The target is a type II toxin-antitoxin system RelE/ParE family toxin from Hyphobacterium.

Target sequence: MPRFRLSREAASDIEAIAHYTVEQWGDAQAIAYIDGLRATCEQIANHPELGVLIDGFEGKVRRFRSGHHVLHYRVRDGVMEIIAFRHKRSRKA

Starting minibinder: NDDDDAAEAAEAARLRAEIRALIREFRRIAREGPSPEIRRRAREAARAVEEFFRDDLEAGIEVPVPWLRVFLVLVKRLARRLRRFIRRVRRRRR

All structures here are predictions, and every binding outcome is computed from them rather than measured.

## Candidate 1: F52K+F71K

The binder's loop residue Phe52 rests on target Asp35 and Arg38, while Phe71, in binder helix 4, touches Ile31, Ile34 and Asp35. With both changed to lysine, computed binding stays about level, and the starting design remains the parent sequence. Lys52 lies against Ile31, Ala32 and Asp35. Lys71 forms a salt bridge with Asp35 but also approaches the positive Arg38, so attraction and repulsion may roughly cancel.

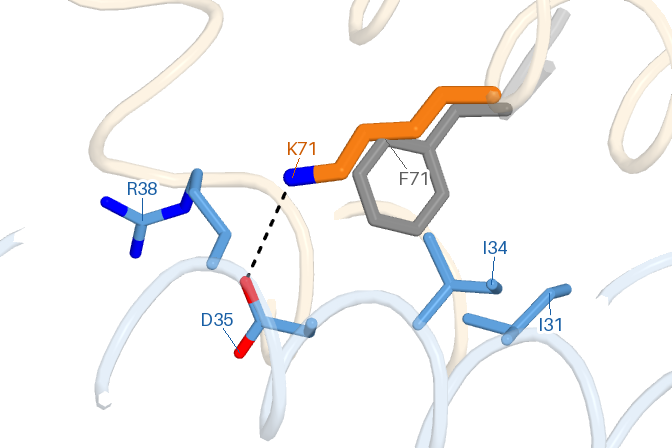
F71K beside target Ile31, Ile34, Asp35 and Arg38, with the old side chain gray, the new one orange and target residues blue. Only one of the repeated predictions is pictured each time, with dashes for its possible hydrogen bonds; the text counts only contacts that most of the models share.

## Candidate 2: I61L+R77I

Binder Ile61 contacts target Glu42 from a loop, and Arg77 in helix 4 forms a salt bridge with Asp27. The candidate is a poorer predicted binder. The pose shifts, Leu61 finds no steady partner, and Ile77 settles against target His19 and Val22. Binder Asp55 also loses its salt bridge to Arg38, and the new nonpolar contacts apparently cannot make up for these losses.

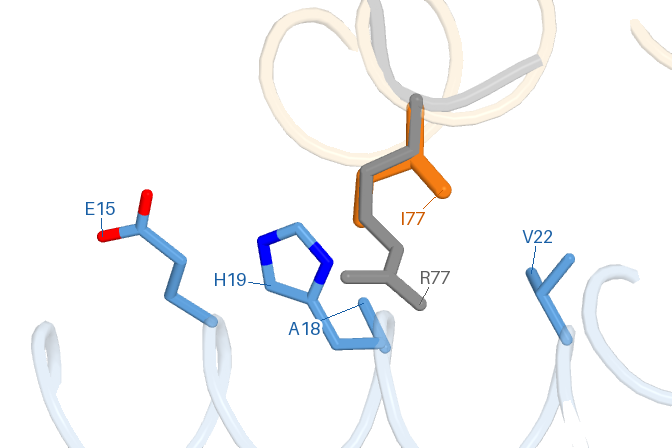
R77I near target Glu15, Ala18, His19 and Val22, with the old binder laid onto the new pose.

## Candidate 3: W67D+V70L

Trp67, in binder helix 4, fills a mostly hydrophobic pocket formed by target Phe4, Leu6, Ile14, Ile34, Leu37, Arg38, Cys41 and Phe85, and hydrogen-bonds to the Ile34 backbone. Binder Val70 touches Ile14 and Glu15. The result is a large predicted loss, with no reliable placement of the binder. Burying a charged aspartate in that pocket is the likeliest problem, though Leu70 may contribute.

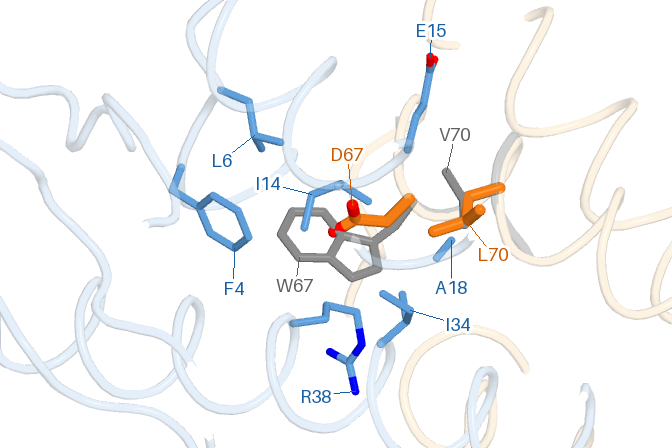
W67D+V70L laid onto the earlier pose, with target Phe4, Leu6, Ile14, Glu15, Ala18, Ile34 and Arg38.

## Candidate 4: W67Y+L74A

Here the pocket-filling Trp67 becomes tyrosine, and binder Leu74, which meets target Ala30 and Ile31 from helix 4, becomes alanine. Computed binding goes down sharply, and the model cannot settle on a complex. Tyrosine may bring its hydroxyl into nonpolar surroundings, while alanine probably leaves a gap. Either could be responsible.

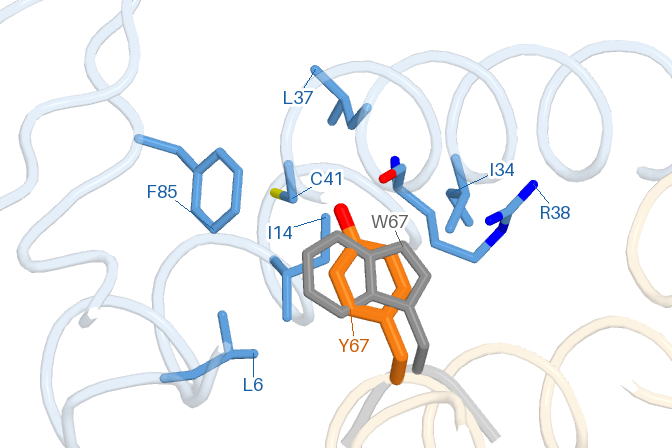
W67Y among target Leu6, Ile14, Ile34, Leu37, Arg38, Cys41 and Phe85.

## Candidate 5: F52W+L74V

Binder Phe52, over target Asp35 and Arg38, grows, while Leu74, over Ala30 and Ile31, shrinks. The pair is predicted to destabilize the complex. Trp52 touches Ile31 and hydrogen-bonds to Asp35, but Val74 keeps only Ile31. Binder Phe71 also leaves Ile31, and the Asp55 bridge to Arg38 disappears. Looser packing along helix 4 may outweigh the added hydrogen bond.

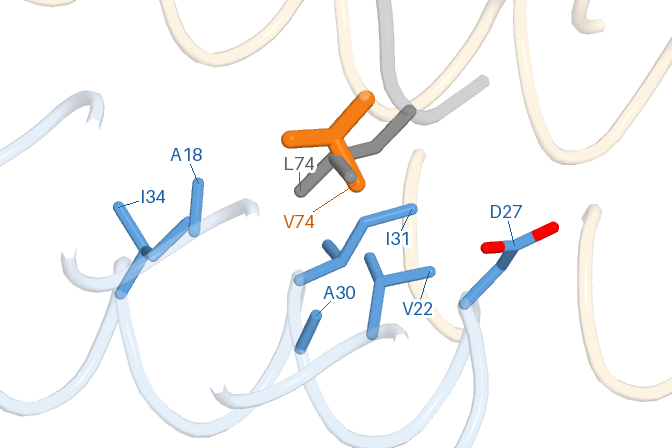
L74V with target Ala18, Val22, Asp27, Ala30, Ile31 and Ile34.

## Candidate 6: L74A+L78F

These binder leucines sit a turn apart, Leu74 against target Ala30 and Ile31, and Leu78 against Asp27 and Ile31. This is a far poorer predicted binder, with no dependable pose. Extra bulk at 78 does not seem to replace what is removed at 74. Both candidates containing L74A lose their pose, which casts suspicion on it without isolating it.

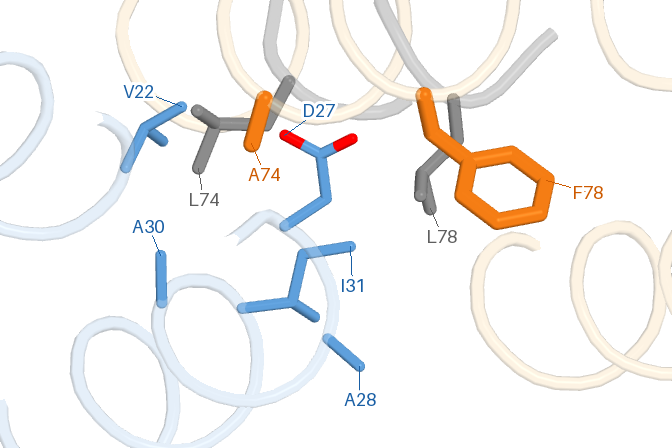
L74A+L78F near target Val22, Asp27, Ala28, Ala30 and Ile31.

## Candidate 7: F52H+R81S

Binder Phe52 lies on target Asp35 and Arg38, and Arg81, farther along helix 4, shares Asp27 with Arg77 as a salt-bridge partner. The substitutions bring a large predicted gain, making this the parent sequence. His52 covers Ile31, Ala32 and Asp35, while Ser81 only grazes Asp27. Binder Pro64 adds a contact with Leu6, and Arg77 with Val22. A polar ring may suit Asp35 better, and a second arginine at Asp27 may be unnecessary, but the credit cannot be divided.

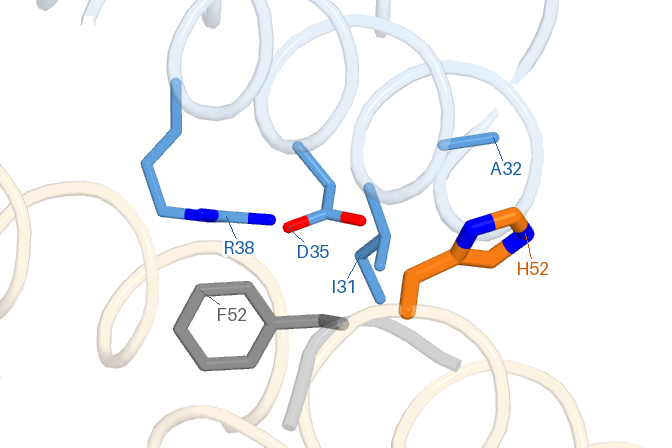
F52H with target Ile31, Ala32, Asp35 and Arg38.

## Candidate 8: P64A+L78I

The binder's loop residue Pro64 nestles against target Pro2, Phe4 and Leu6, whereas Leu78 now just brushes Asp27, Ala28 and Ile31. Computed binding drops steeply. Ile78 packs against Asp27 and Ile31, but Ala64 holds no steady contact, the pose moves, and binder Glu62 and Val63 lose their hold on Met1, Pro2 and Arg38. Proline probably both supplies nonpolar surface and keeps this loop in shape.

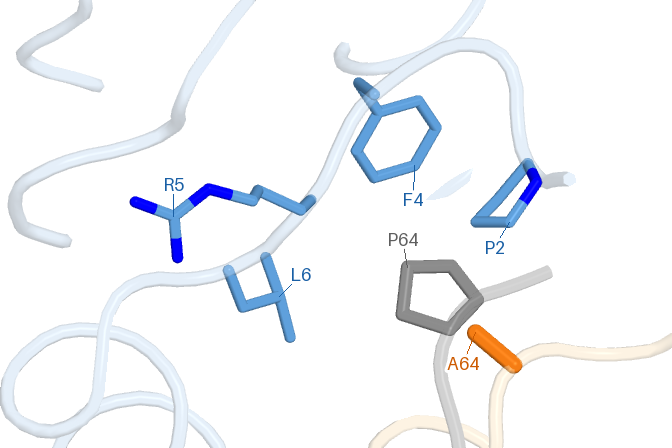
P64A beside target Pro2, Phe4, Arg5 and Leu6.

## Candidate 9: H52F+R77I

Binder His52, on target Ile31, Ala32 and Asp35, reverts to phenylalanine. Arg77, which touches Val22 and pairs with Asp27, becomes isoleucine. The candidate is predicted to destabilize the complex greatly, and its placement is uncertain. With Arg81 already gone, neither arginine remains to pair with Asp27, which may leave this end of helix 4 unanchored. The reversion could matter too.

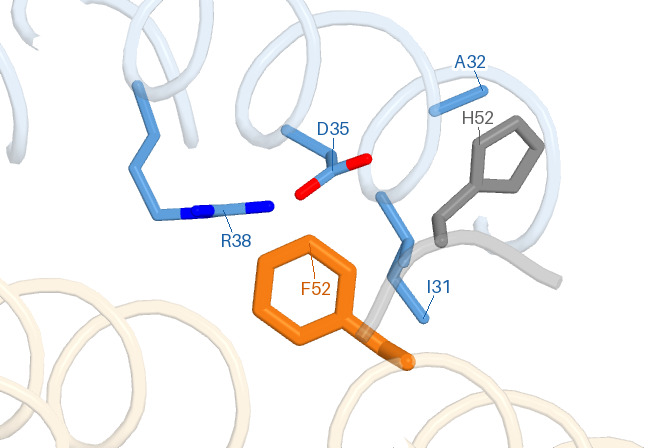
H52F with target Ile31, Ala32, Asp35 and Arg38.

## Candidate 10: H52R+R77L

The same binder residues change, His52 beside target Asp35 and Arg77 beside Val22 and Asp27. A large predicted loss follows. Arg52 gains a salt bridge to Asp35, while Leu77 contacts His19 and Val22 and gives up Asp27. Binder Val63, Pro64 and Phe71 each lose a contact as well. A charge pair at Asp35 seems unable to substitute for a polar link to Asp27.

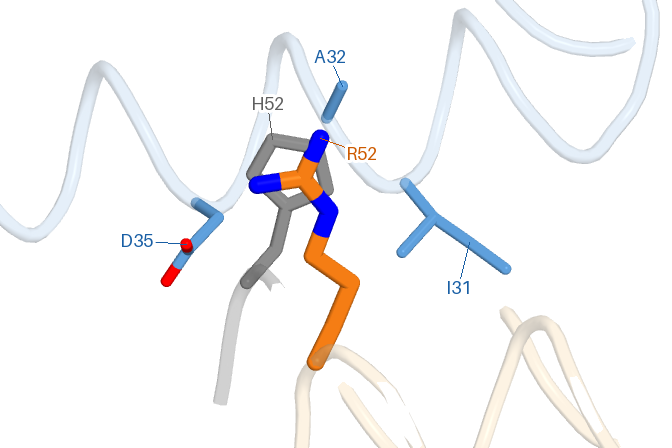
H52R with target Ile31, Ala32 and Asp35.

## Candidate 11: D56E+L74F

Asp56, in binder helix 3, has no regular target partner, and Leu74 now sits among target Ala18, Ala30, Ile31 and Ile34. Computed binding goes down. Glu56 reaches Arg38 for a salt bridge but comes close to the negative Asp35. Phe74 adds Val22, while binder Arg77 loses it. Charge repulsion or crowding by the ring could explain the decline.

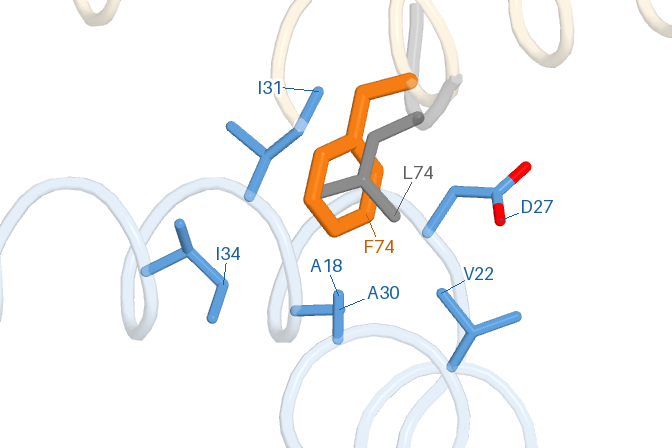
L74F among target Ala18, Val22, Asp27, Ala30, Ile31 and Ile34.

## Candidate 12: E62P+W67M

Binder Glu62 touches target Met1 and Pro2 and hydrogen-bonds to the Met1 backbone, while Trp67 still occupies the pocket around Phe4, Ile14 and Ile34. This is a better predicted binder and becomes the parent sequence. Pro62 stays against Met1 and Pro2, and Met67 touches only Phe4, Ile14 and Arg38. The reduced contacts do not explain the gain. Proline may stiffen the loop, and flexible, nonpolar methionine may fit where aspartate and tyrosine do not.

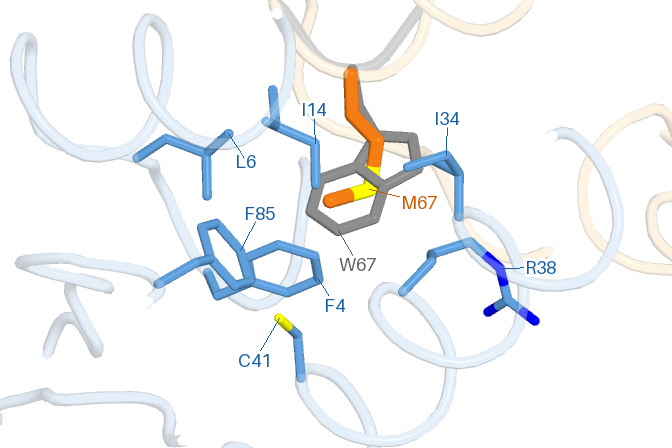
W67M with target Phe4, Leu6, Ile14, Ile34, Arg38, Cys41 and Phe85.

## Candidate 13: V73F+R77H

Val73, in binder helix 4, makes no lasting target contact, and Arg77 lies across Val22 with its salt bridge to Asp27. The changes are predicted to stabilize the complex and carry forward into the parent sequence. Phe73 covers target Ala18, His19 and Val22, while His77 keeps Val22 and hydrogen-bonds to Asp27. Binder Leu74 picks up Val22 and Ile34, and Asp55 bridges to Arg38. The benefit plausibly comes from covering new surface while keeping a polar partner for Asp27.

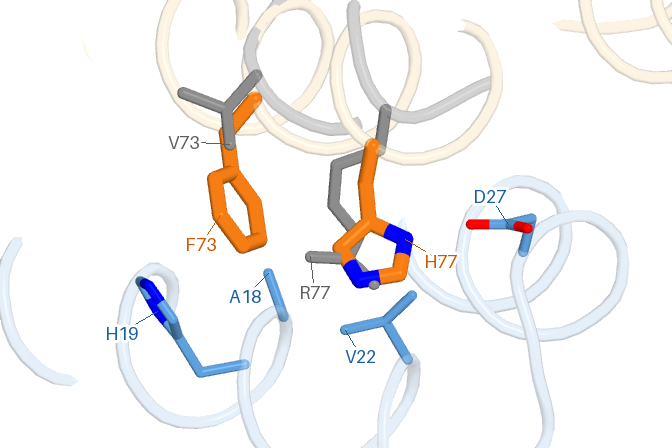
V73F+R77H with target Ala18, His19, Val22 and Asp27.

## Candidate 14: L74F+L78N

Binder Leu74 is now surrounded by target Ala18, Val22, Ala30, Ile31 and Ile34. Leu78 rests on Asp27, with a backbone hydrogen bond to it. The outcome is a predicted loss, so the parent sequence stands. Phe74 reaches nothing new, Asn78 lacks the hydrogen bond, and binder Phe53 loses contacts with Ile34, Asp35 and Arg38. The larger ring may disturb an already filled site, though asparagine, a weaker helix former, could share the blame.

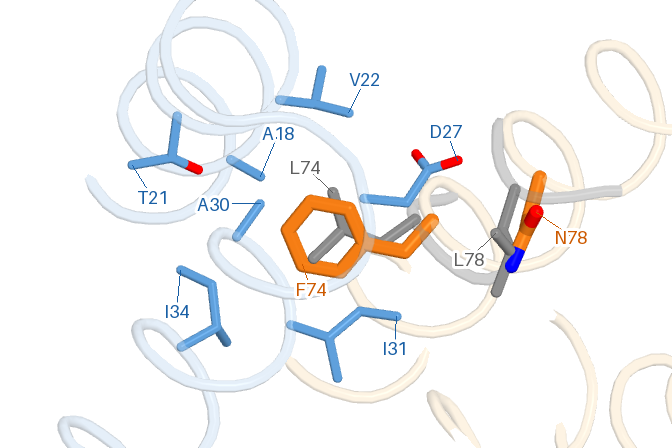
L74F+L78N with target Ala18, Thr21, Val22, Asp27, Ala30, Ile31 and Ile34.

## Candidate 15: F53L+L74Y

The binder's loop residue Phe53 lies over target Ile34, Asp35 and Arg38, with a backbone hydrogen bond to Asp35. Leu74 occupies its hydrophobic site between Ala18 and Ile31. Computed binding falls. Tyr74 adds hydrogen bonds to target Thr21 and the Ala30 backbone, but Leu53 has no steady contact, and binder Leu78 and Ser81 lose their hydrogen bonds to Asp27. Those losses probably outweigh what the hydroxyl offers.

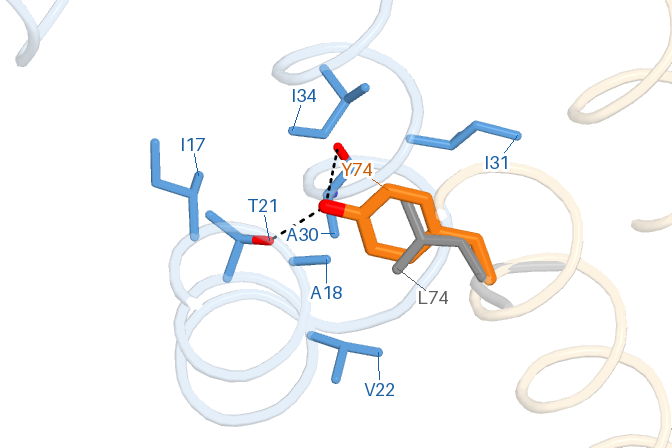
L74Y with target Ile17, Ala18, Thr21, Val22, Ala30, Ile31 and Ile34.

## Candidate 16: H52K+H77V

Binder His52 contacts target Ile31 and Ala32 and hydrogen-bonds to Asp35, while His77 touches Val22 and hydrogen-bonds to Asp27. Replacing both gives a poorer predicted binder. Lys52 keeps the same neighbors, Val77 merely touches Asp27, and both hydrogen bonds vanish. Binder Phe53 also lets go of Ile34 and Asp35. The histidines seem useful because each combines packing with a hydrogen bond to an aspartate.

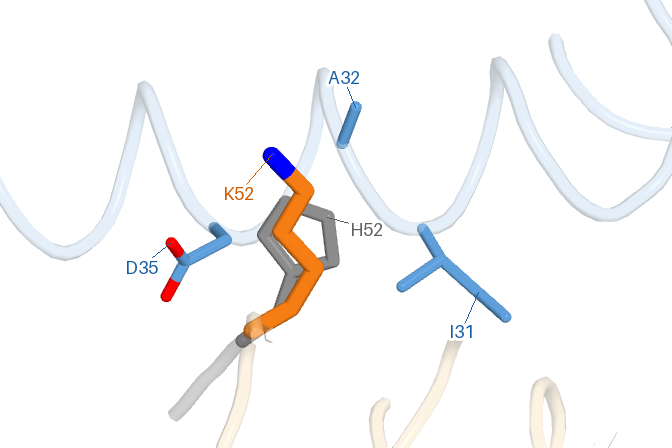
H52K with target Ile31, Ala32 and Asp35.

## The resulting design

Candidate 13 is the best overall and a far better predicted binder than the start. It carries F52H+E62P+W67M+V73F+R77H+R81S, and its interface is modelled with confidence.

Final sequence: NDDDDAAEAAEAARLRAEIRALIREFRRIAREGPSPEIRRRAREAARAVEEHFRDDLEAGIPVPVPMLRVFLFLVKHLARSLRRFIRRVRRRRR

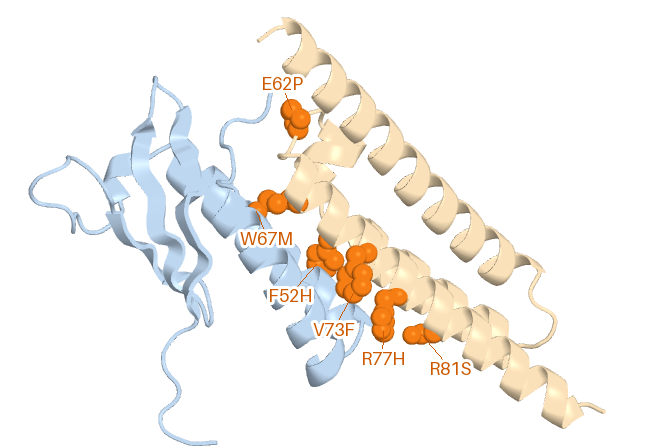
The final complex, with the target pale blue, the binder pale orange and side chains that differ from the start as orange spheres.

## What the predictions favor

Every substitution is tested in a pair, so these preferences are inferences. The predictions favor a nonpolar face on binder helix 4: methionine or tryptophan at 67 near target Phe4, Val70 on Ile14, Phe73 over Ala18, His19 and Val22, and leucine at 74 between Ala18 and Ile31. Candidates with aspartate or tyrosine at 67 fare much worse, and every smaller or aromatic replacement at 74 accompanies a predicted loss.

The target's two aspartates appear to want polar partners that also pack. Histidine at binder position 52 suits Asp35, and histidine or arginine at 77 suits Asp27, with serine sufficient at 81. Avoid aliphatic residues at 77, and be wary of new charges near Asp35 and Arg38, where a salt bridge to one can bring repulsion from the other.

Elsewhere on the binder, the predictions favor keeping Phe53 and Asp55 against target Arg38, with prolines at 62 and 64 holding the loop against the target's N-terminus.